Side-chain requirements of a minibinder directed at MobC

The starting design is a 66-residue minibinder that lays its first two helices against a largely helical surface of MobC, a plasmid mobilization relaxosome protein from Enterobacterales.

Target sequence: MSYRDRYQRKHSITLCLNDDELKQVEELALNLQKPKATAIRELILNKQSTLKKSINRNINSDVVYQLNKIGVNINQISRAINTDIDKFISHDFAEDFLNVFEEIITEIELIKSKI

Starting binder sequence: SNLEEILESQVKELVALALFKLKELKKSGKASEKMLERVVRIIRKLMSFFPLDWSEIEKKIEELMQ

Structure prediction before any mutation:
């Protein structure tokens, strides 16, 4: 069963290119070893898919990075409690402890703005 | 989303840790009223990130700050 003969492309567009633009299309076609029209079509279809994946990946990566920072700060707080509770509750270290919480709040605000 | 659920879990843990700090500072008798109020503001800010049932936490804050 051959479907190449039945699924001919029916629509065409005209592109007017200057010399530099034509040269770039010719280089693309040479690199892909395909006719110019095929090379342009493949570039457009691939770029749309790649752009979508890159955008989603960057957003998720940035959020994951911020969540990891929050996790590290939570671990620091838990370790301080477990290692020396008298030091953790002392007035001398209360300011440092509260500064860490306020830093975490800022990080949470950043994540909430992105999701 | 999975990321939002992770953040919610972290916020719950942070509220618990901050409340524990409030309890221990109050018990010590050494913390200033301004420091205790700062911790309360931190707890309430953390709770504001998610519309969970925080009534038990608010009750404990009120008991400690009497």
């Amino acid at each position: 069963m051959s479907y190449r003969d039945r699924y001919q492309r029916k629509h065409s567009i005209t592109l007017c290119l200057n010399d530099d633009e034509l040269k770039q299309v010719e280089e693309l076609a040479l690199n892909l070893q395909k006719p110019k029209a095929t090379a342009i079509r493949e570039l457009i279809l691939n770029k749309q898919s790649t752009l979508k994946k890159s955008i989603n990946r960057n957003i998720n990566s940035d959020v994951v990075y911020q969540l990891n920072k929050i996790g590290v700060n939570i671990n620091q707080i838990s370790r301080a409690i477990n290692t020396d509770i008298d030091k953790f509750i002392s007035h001398d270290f209360a300011e440092d402890f509260l500064n860490v919480f306020e830093e975490i709040i800022t990080e949470i605000e950043l994540i909430k703005s992105k999701i | 989303s999975n990321l939002e659920e992770i953040l919610e879990s972290q916020v719950k843990e942070l509220v618990a840790l901050a409340l524990f700090k409030l309890k221990e500072l109050k018990k010590s008798g050494k913390a200033s009223e301004k420091m205790l109020e700062r911790v309360v503001r931190i707890i309430r800010k953390l709770m504001s990130f998610f519309p969970l049932d925080w009534s038990e936490i608010e009750k404990k804050i009120e008991e400690l700050m009497q």

On binder helix 1, Leu7, Leu14 and Leu17 follow a hydrophobic strip that includes target Leu67, Ile74, Ile77 and Phe101. Helix 2 covers target Leu98 and Ile105, while its Arg38 and Lys45 pair with nearby MobC glutamates. All structures and binding changes described here are computed, not measured.

The first variant combines L7I, L14E and K45Y, and its predicted binding is greatly reduced. It has no reliable pose, so its contacts are unknown. Binder Leu14 originally lies against target Ile74, Phe101 and Ile104, where burying a carboxylate would probably be costly. Tyrosine also cannot reproduce the salt bridge from binder Lys45 to target Glu109.

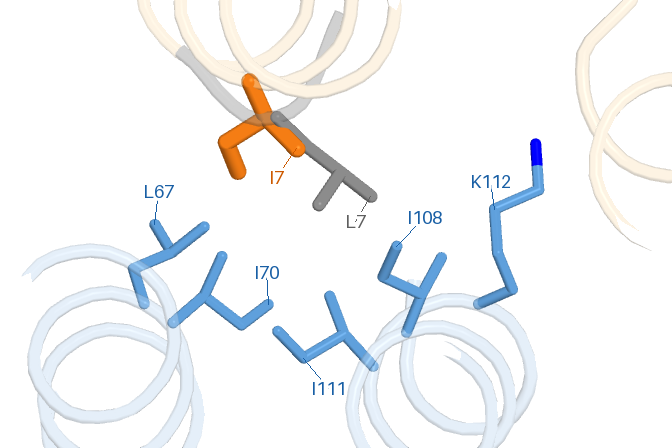
L7I, laid onto the earlier pose near target Leu67, Ile108 and Ile111, with the old side chain gray, the new one orange and target residues blue. Dashes in these pictures mark polar contacts in a single prediction; the text counts only contacts that most of the models share.

Together, E4I, F20K and K45P are predicted to weaken binding severely, again leaving the pose uncertain. Binder Glu4 had rested against target Ile115, and Phe20 against target Ile81, Ile85 and Phe88. Lysine may suit that nonpolar patch poorly, while proline removes the charge at position 45 and could distort helix 2.

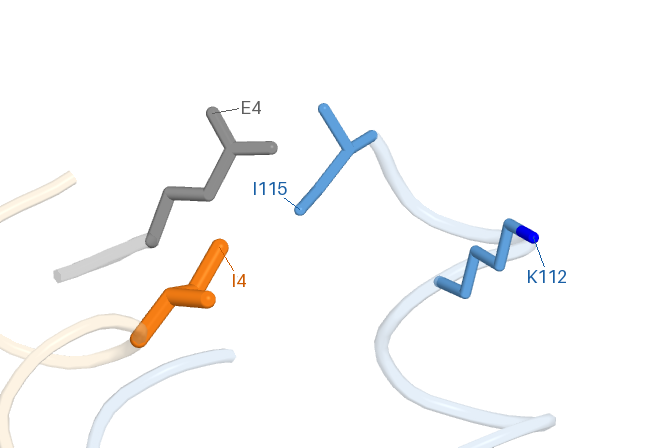
E4I beside target Lys112 and Ile115.

With L3A, E13Q and M35R, predicted binding is improved. Binder Ala3 draws back from target Val63 and Leu67, and Gln13 from target Ile74. Like the methionine before it, Arg35 lies along target Ala94 and Glu95, but it adds a salt bridge to that glutamate and a hydrogen bond to target His91. Charge pairing is a plausible source of the gain, although no mutation is isolated. This variant becomes the best design so far.

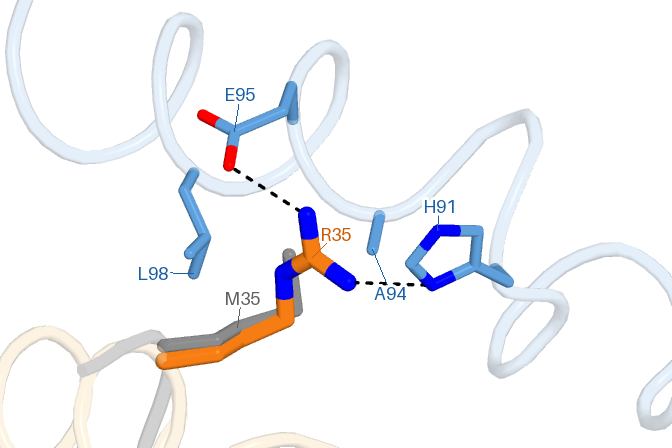
M35R among target His91, Ala94, Glu95 and Leu98.

A variant carrying Q13I, L14W and I42V has much lower predicted affinity and cannot be placed with confidence. Tryptophan may be too large for the site that binder Leu14 fills, and valine may cover target Leu98 and Phe101 less well than Ile42. The replacement of binder Gln13, which only grazed target Ile74, could also contribute.

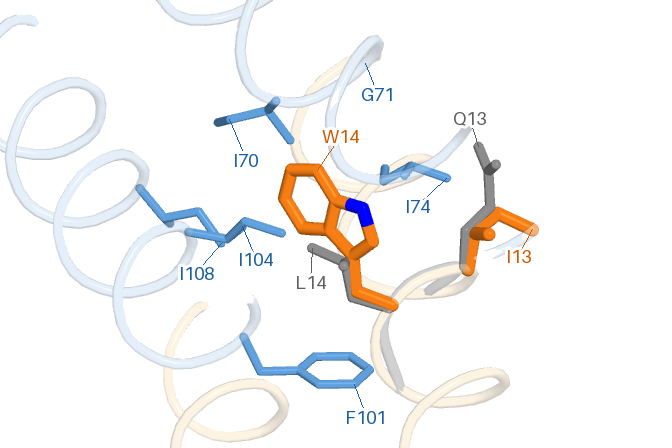
L14W and Q13I, laid onto the earlier pose near target Ile70, Ile74, Phe101 and Ile104.

The combination of K21L, S32P and V39A is predicted to strengthen binding. Binder Lys21 had hydrogen-bonded to the backbone of target Phe88, whereas leucine meets the ring of target Phe97. Ala39 largely releases target Leu98, and loop position 32 makes no lasting contact before or after. Binder Leu17 now reaches target Ser78 and Ile81, suggesting that shorter side chains let the helices settle differently. All three mutations are carried forward.

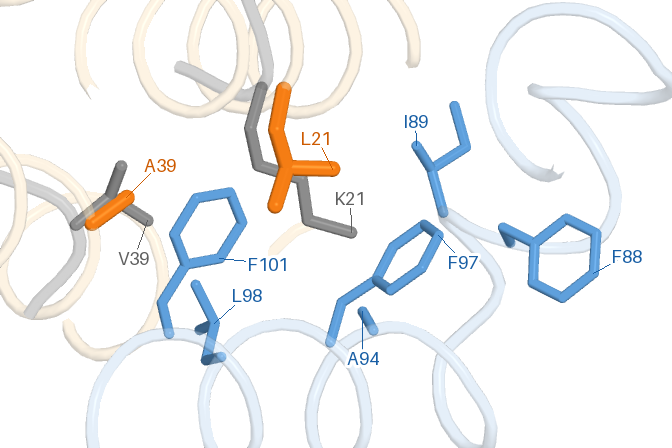
K21L and V39A with target Phe88, Phe97 and Leu98.

On its own, L21A is predicted to be advantageous. Alanine scarcely reaches target Phe97, which leucine had contacted, and binder Phe20 loses touch with target Ile85. These losses do not explain the gain, though a small residue may be easier to accommodate here. Ala21 joins the best design so far.

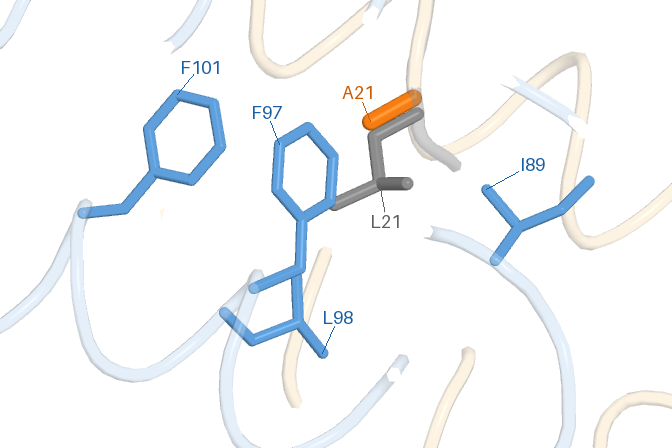
L21A near target Ile89, Phe97, Leu98 and Phe101.

When Q10I, F20W and K45S are introduced, predicted binding is sharply reduced. Binder Gln10 had hydrogen-bonded to the backbone of target Leu67 while lying against Ile70 and Ile74 on the same helix; isoleucine offers only nonpolar contact with Leu67. Ser45 gives up the salt bridge to target Glu109. Trp20 extends to target Ile85, but apparently cannot offset the lost polar interactions.

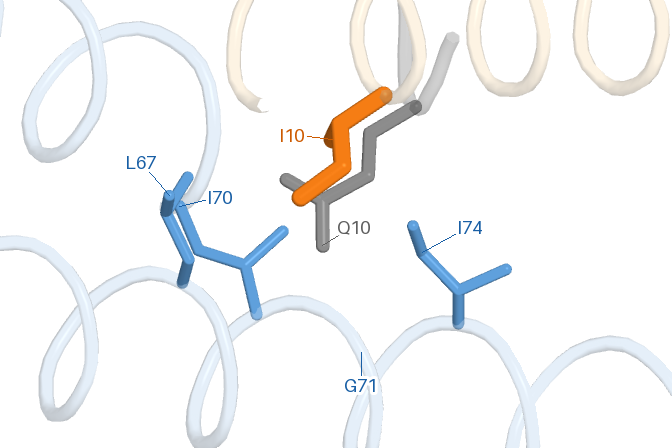
Q10I beside target Leu67, Ile70 and Ile74.

Predicted affinity is lower for the variant with A3F, F20V and A39V. Binder Phe3 spreads much further than alanine, across target Asn60, Val63, Val64, Leu67 and Ile115. Val39 regains target Leu98, and Val20 still meets target Ile81. Elsewhere, binder Leu17 loses target Phe101, so added bulk may come at the expense of central packing.

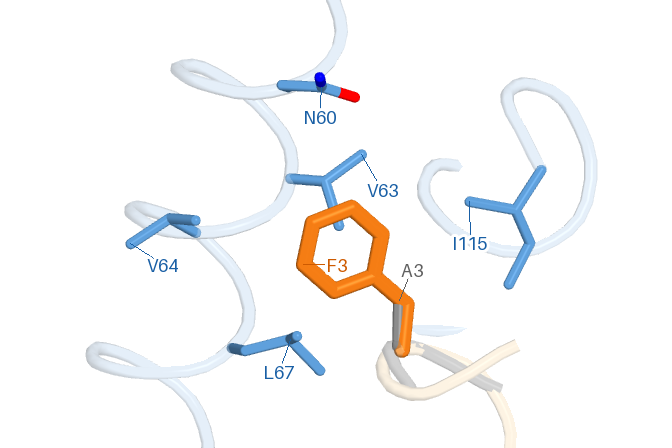
A3F among target Asn60, Val63, Val64, Leu67 and Ile115.

The single mutation A18G is predicted to weaken binding. The methyl group of binder Ala18 sits against target Phe101, and glycine leaves little of that contact. Both the missing methyl and the low helix propensity of glycine could account for the result.

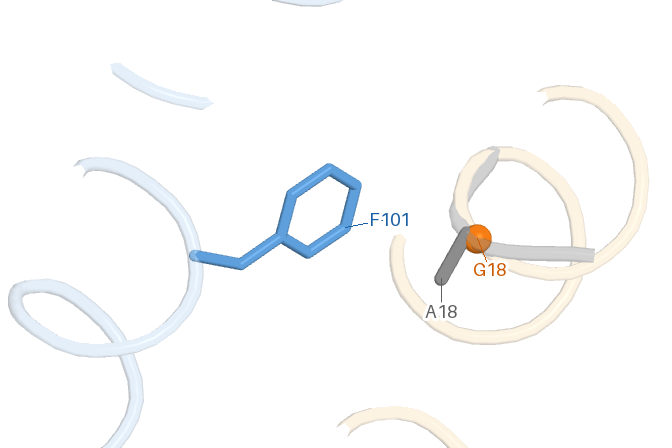
A18G next to target Phe101.

As a set, A3L, S28L and R38Y are predicted to be highly damaging. Leu3 restores contact with target Val63 and Leu67, and binder position 28 stays at the fringe of target Ile89. Tyr38 retains a hydrogen bond to target Asn99, but lacks the arginine's salt bridges to target Glu95 and Glu102 and its bond to the Glu95 backbone. Losing a positive charge at this acidic patch is a likely cause, though not an isolated one.

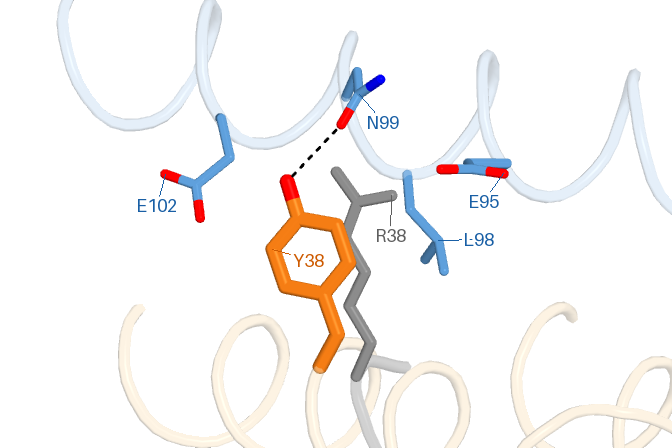
R38Y with target Glu95, Leu98, Asn99 and Glu102.

With I42Y alone, predicted affinity is much lower. Tyrosine keeps the isoleucine's contacts with target Leu98, Phe101 and Glu102, reaches target Ile105 and hydrogen-bonds to Glu102. However, binder Leu17 parts from target Ile81 and Phe101. The larger, more polar ring may disturb the fit of the neighbouring helix despite its local gains.

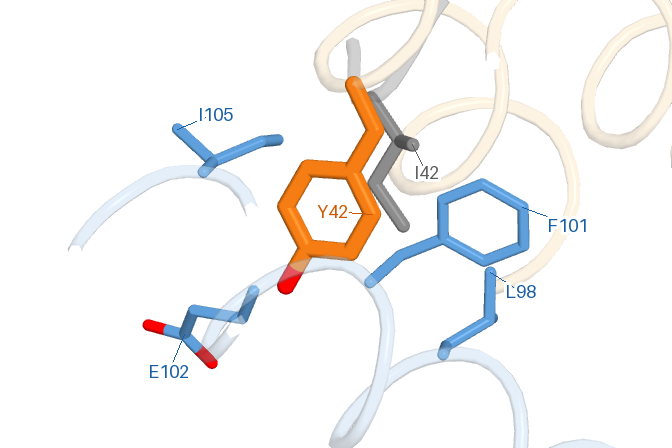
I42Y among target Leu98, Phe101, Glu102 and Ile105.

Introducing L14A, K23E and E24Q reduces predicted binding. Where binder Leu14 spanned target Ile74, Phe101 and Ile104, alanine only brushes Phe101. Binder position 23 stays clear of the interface, and Gln24 removes a negative charge near target Asp86 but loses target Ile89. Any electrostatic relief seems to be outweighed, probably by the underfilled hydrophobic site.

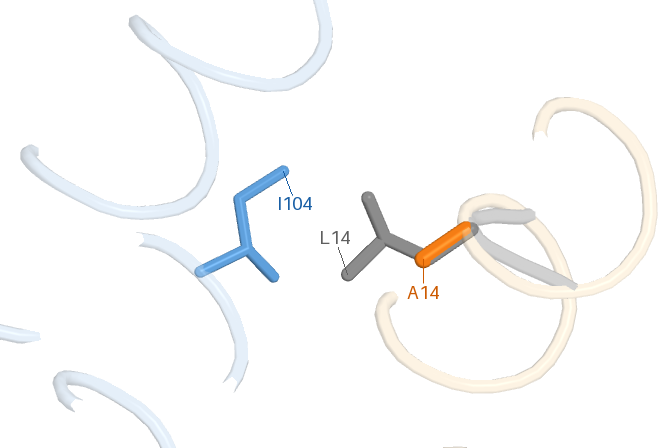
L14A near target Ile104, with the old binder laid onto the new pose.

The variant bearing E5K, F20E and R35I also has lower predicted affinity. Neither residue at binder position 5 engages MobC steadily. Glu20 puts a charge beside target Ile81 in place of an aromatic ring, while Ile35 touches target Glu95 without the former salt bridge and loses target Ala94 and Leu98. Either mismatch could be responsible.

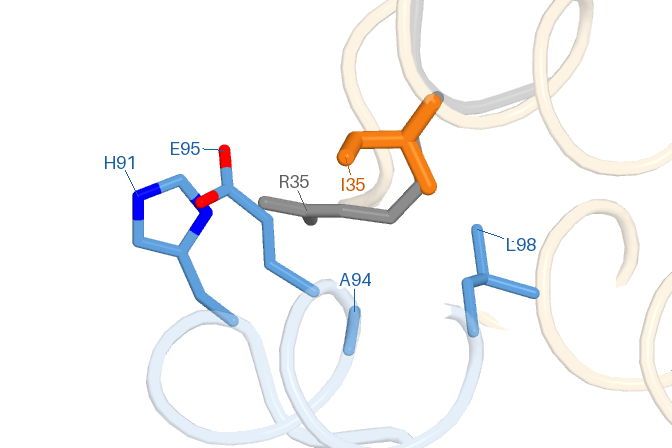
R35I among target His91, Ala94, Glu95 and Leu98.

By itself, Q13L is predicted to weaken binding greatly. Glutamine and leucine both make only marginal contact with target Ile74, so local contacts do not explain the loss. Further along helix 1, Leu17 loses target Ile81 while Ala21 and Leu25 gain target Phe88, which may reflect a shifted pose.

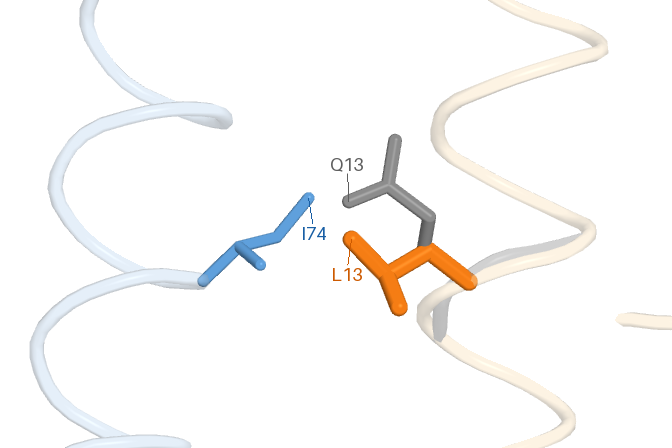
Q13L near target Ile74, with the old binder laid onto the new pose.

For Q10L, predicted binding is strongly reduced. Leucine lies against target Leu67 and Ile70, but loses target Ile74 and cannot form the glutamine's hydrogen bond to the Leu67 backbone. Since the two side chains are similar in size, the amide appears to matter even in these hydrophobic surroundings.

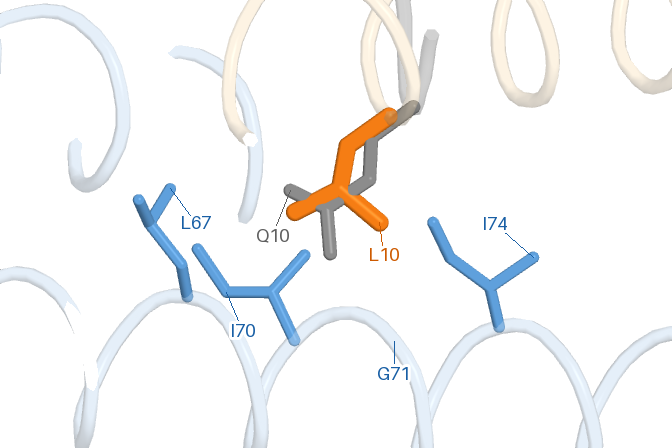
Q10L beside target Leu67, Ile70 and Ile74.

At the same position, Q10W is predicted to be very damaging. Tryptophan covers target Ile70, Gly71 and Ile74, yet the backbone hydrogen bond is again absent. Isoleucine, leucine and tryptophan all share this loss, which suggests that nonpolar contact cannot substitute for the bond.

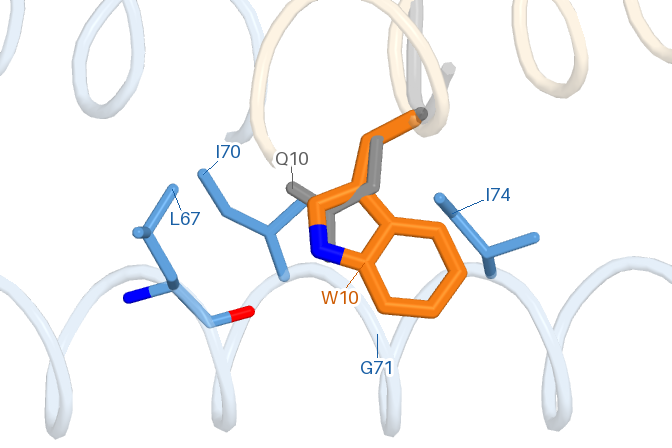
Q10W beside target Leu67, Ile70, Gly71 and Ile74.

The best design overall is the one obtained with L21A, and it differs from the start by L3A, E13Q, K21A, S32P, M35R and V39A. Its predicted affinity is much higher than that of the starting design, and its interface is modelled with confidence.

Final binder sequence: SNAEEILESQVKQLVALALFALKELKKSGKAPEKRLERAVRIIRKLMSFFPLDWSEIEKKIEELMQ

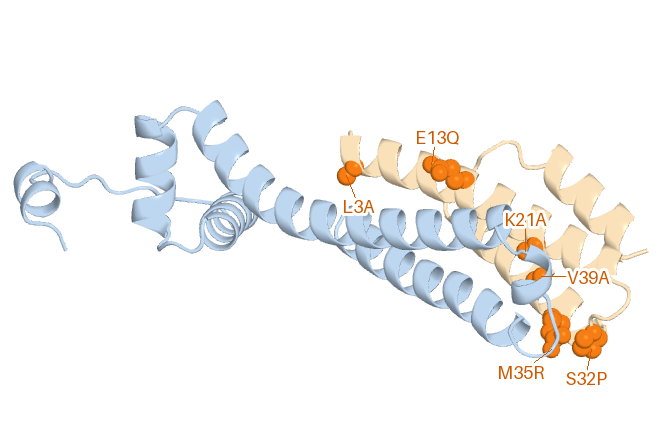
The final complex, with the target pale blue, the binder pale orange and side chains that differ from the start as orange spheres.

Against MobC, the predictions favor a closely fitted hydrophobic centre. Binder Leu14, Leu17, Ala18 and Ile42 surround target Phe101, with Leu7, Phe20, Leu46 and Phe49 extending the binder's nonpolar face. They also favor specific polar residues: glutamine at position 10 for the backbone of target Leu67, glutamine over leucine at 13, and positive side chains at 35, 38 and 45 facing target Glu95, Glu102 and Glu109. Alanine is preferred at binder position 21 and possibly at 3 and 39, although the case for those two, like that for the positive charges, rests on combined mutations. The changes to avoid are hydrophobic replacements at 10 or 13, glycine at 18 and tyrosine at 42, and probably also a charge at 14 or 20, a large change in size at 14, or removal of the salt bridges along helix 2.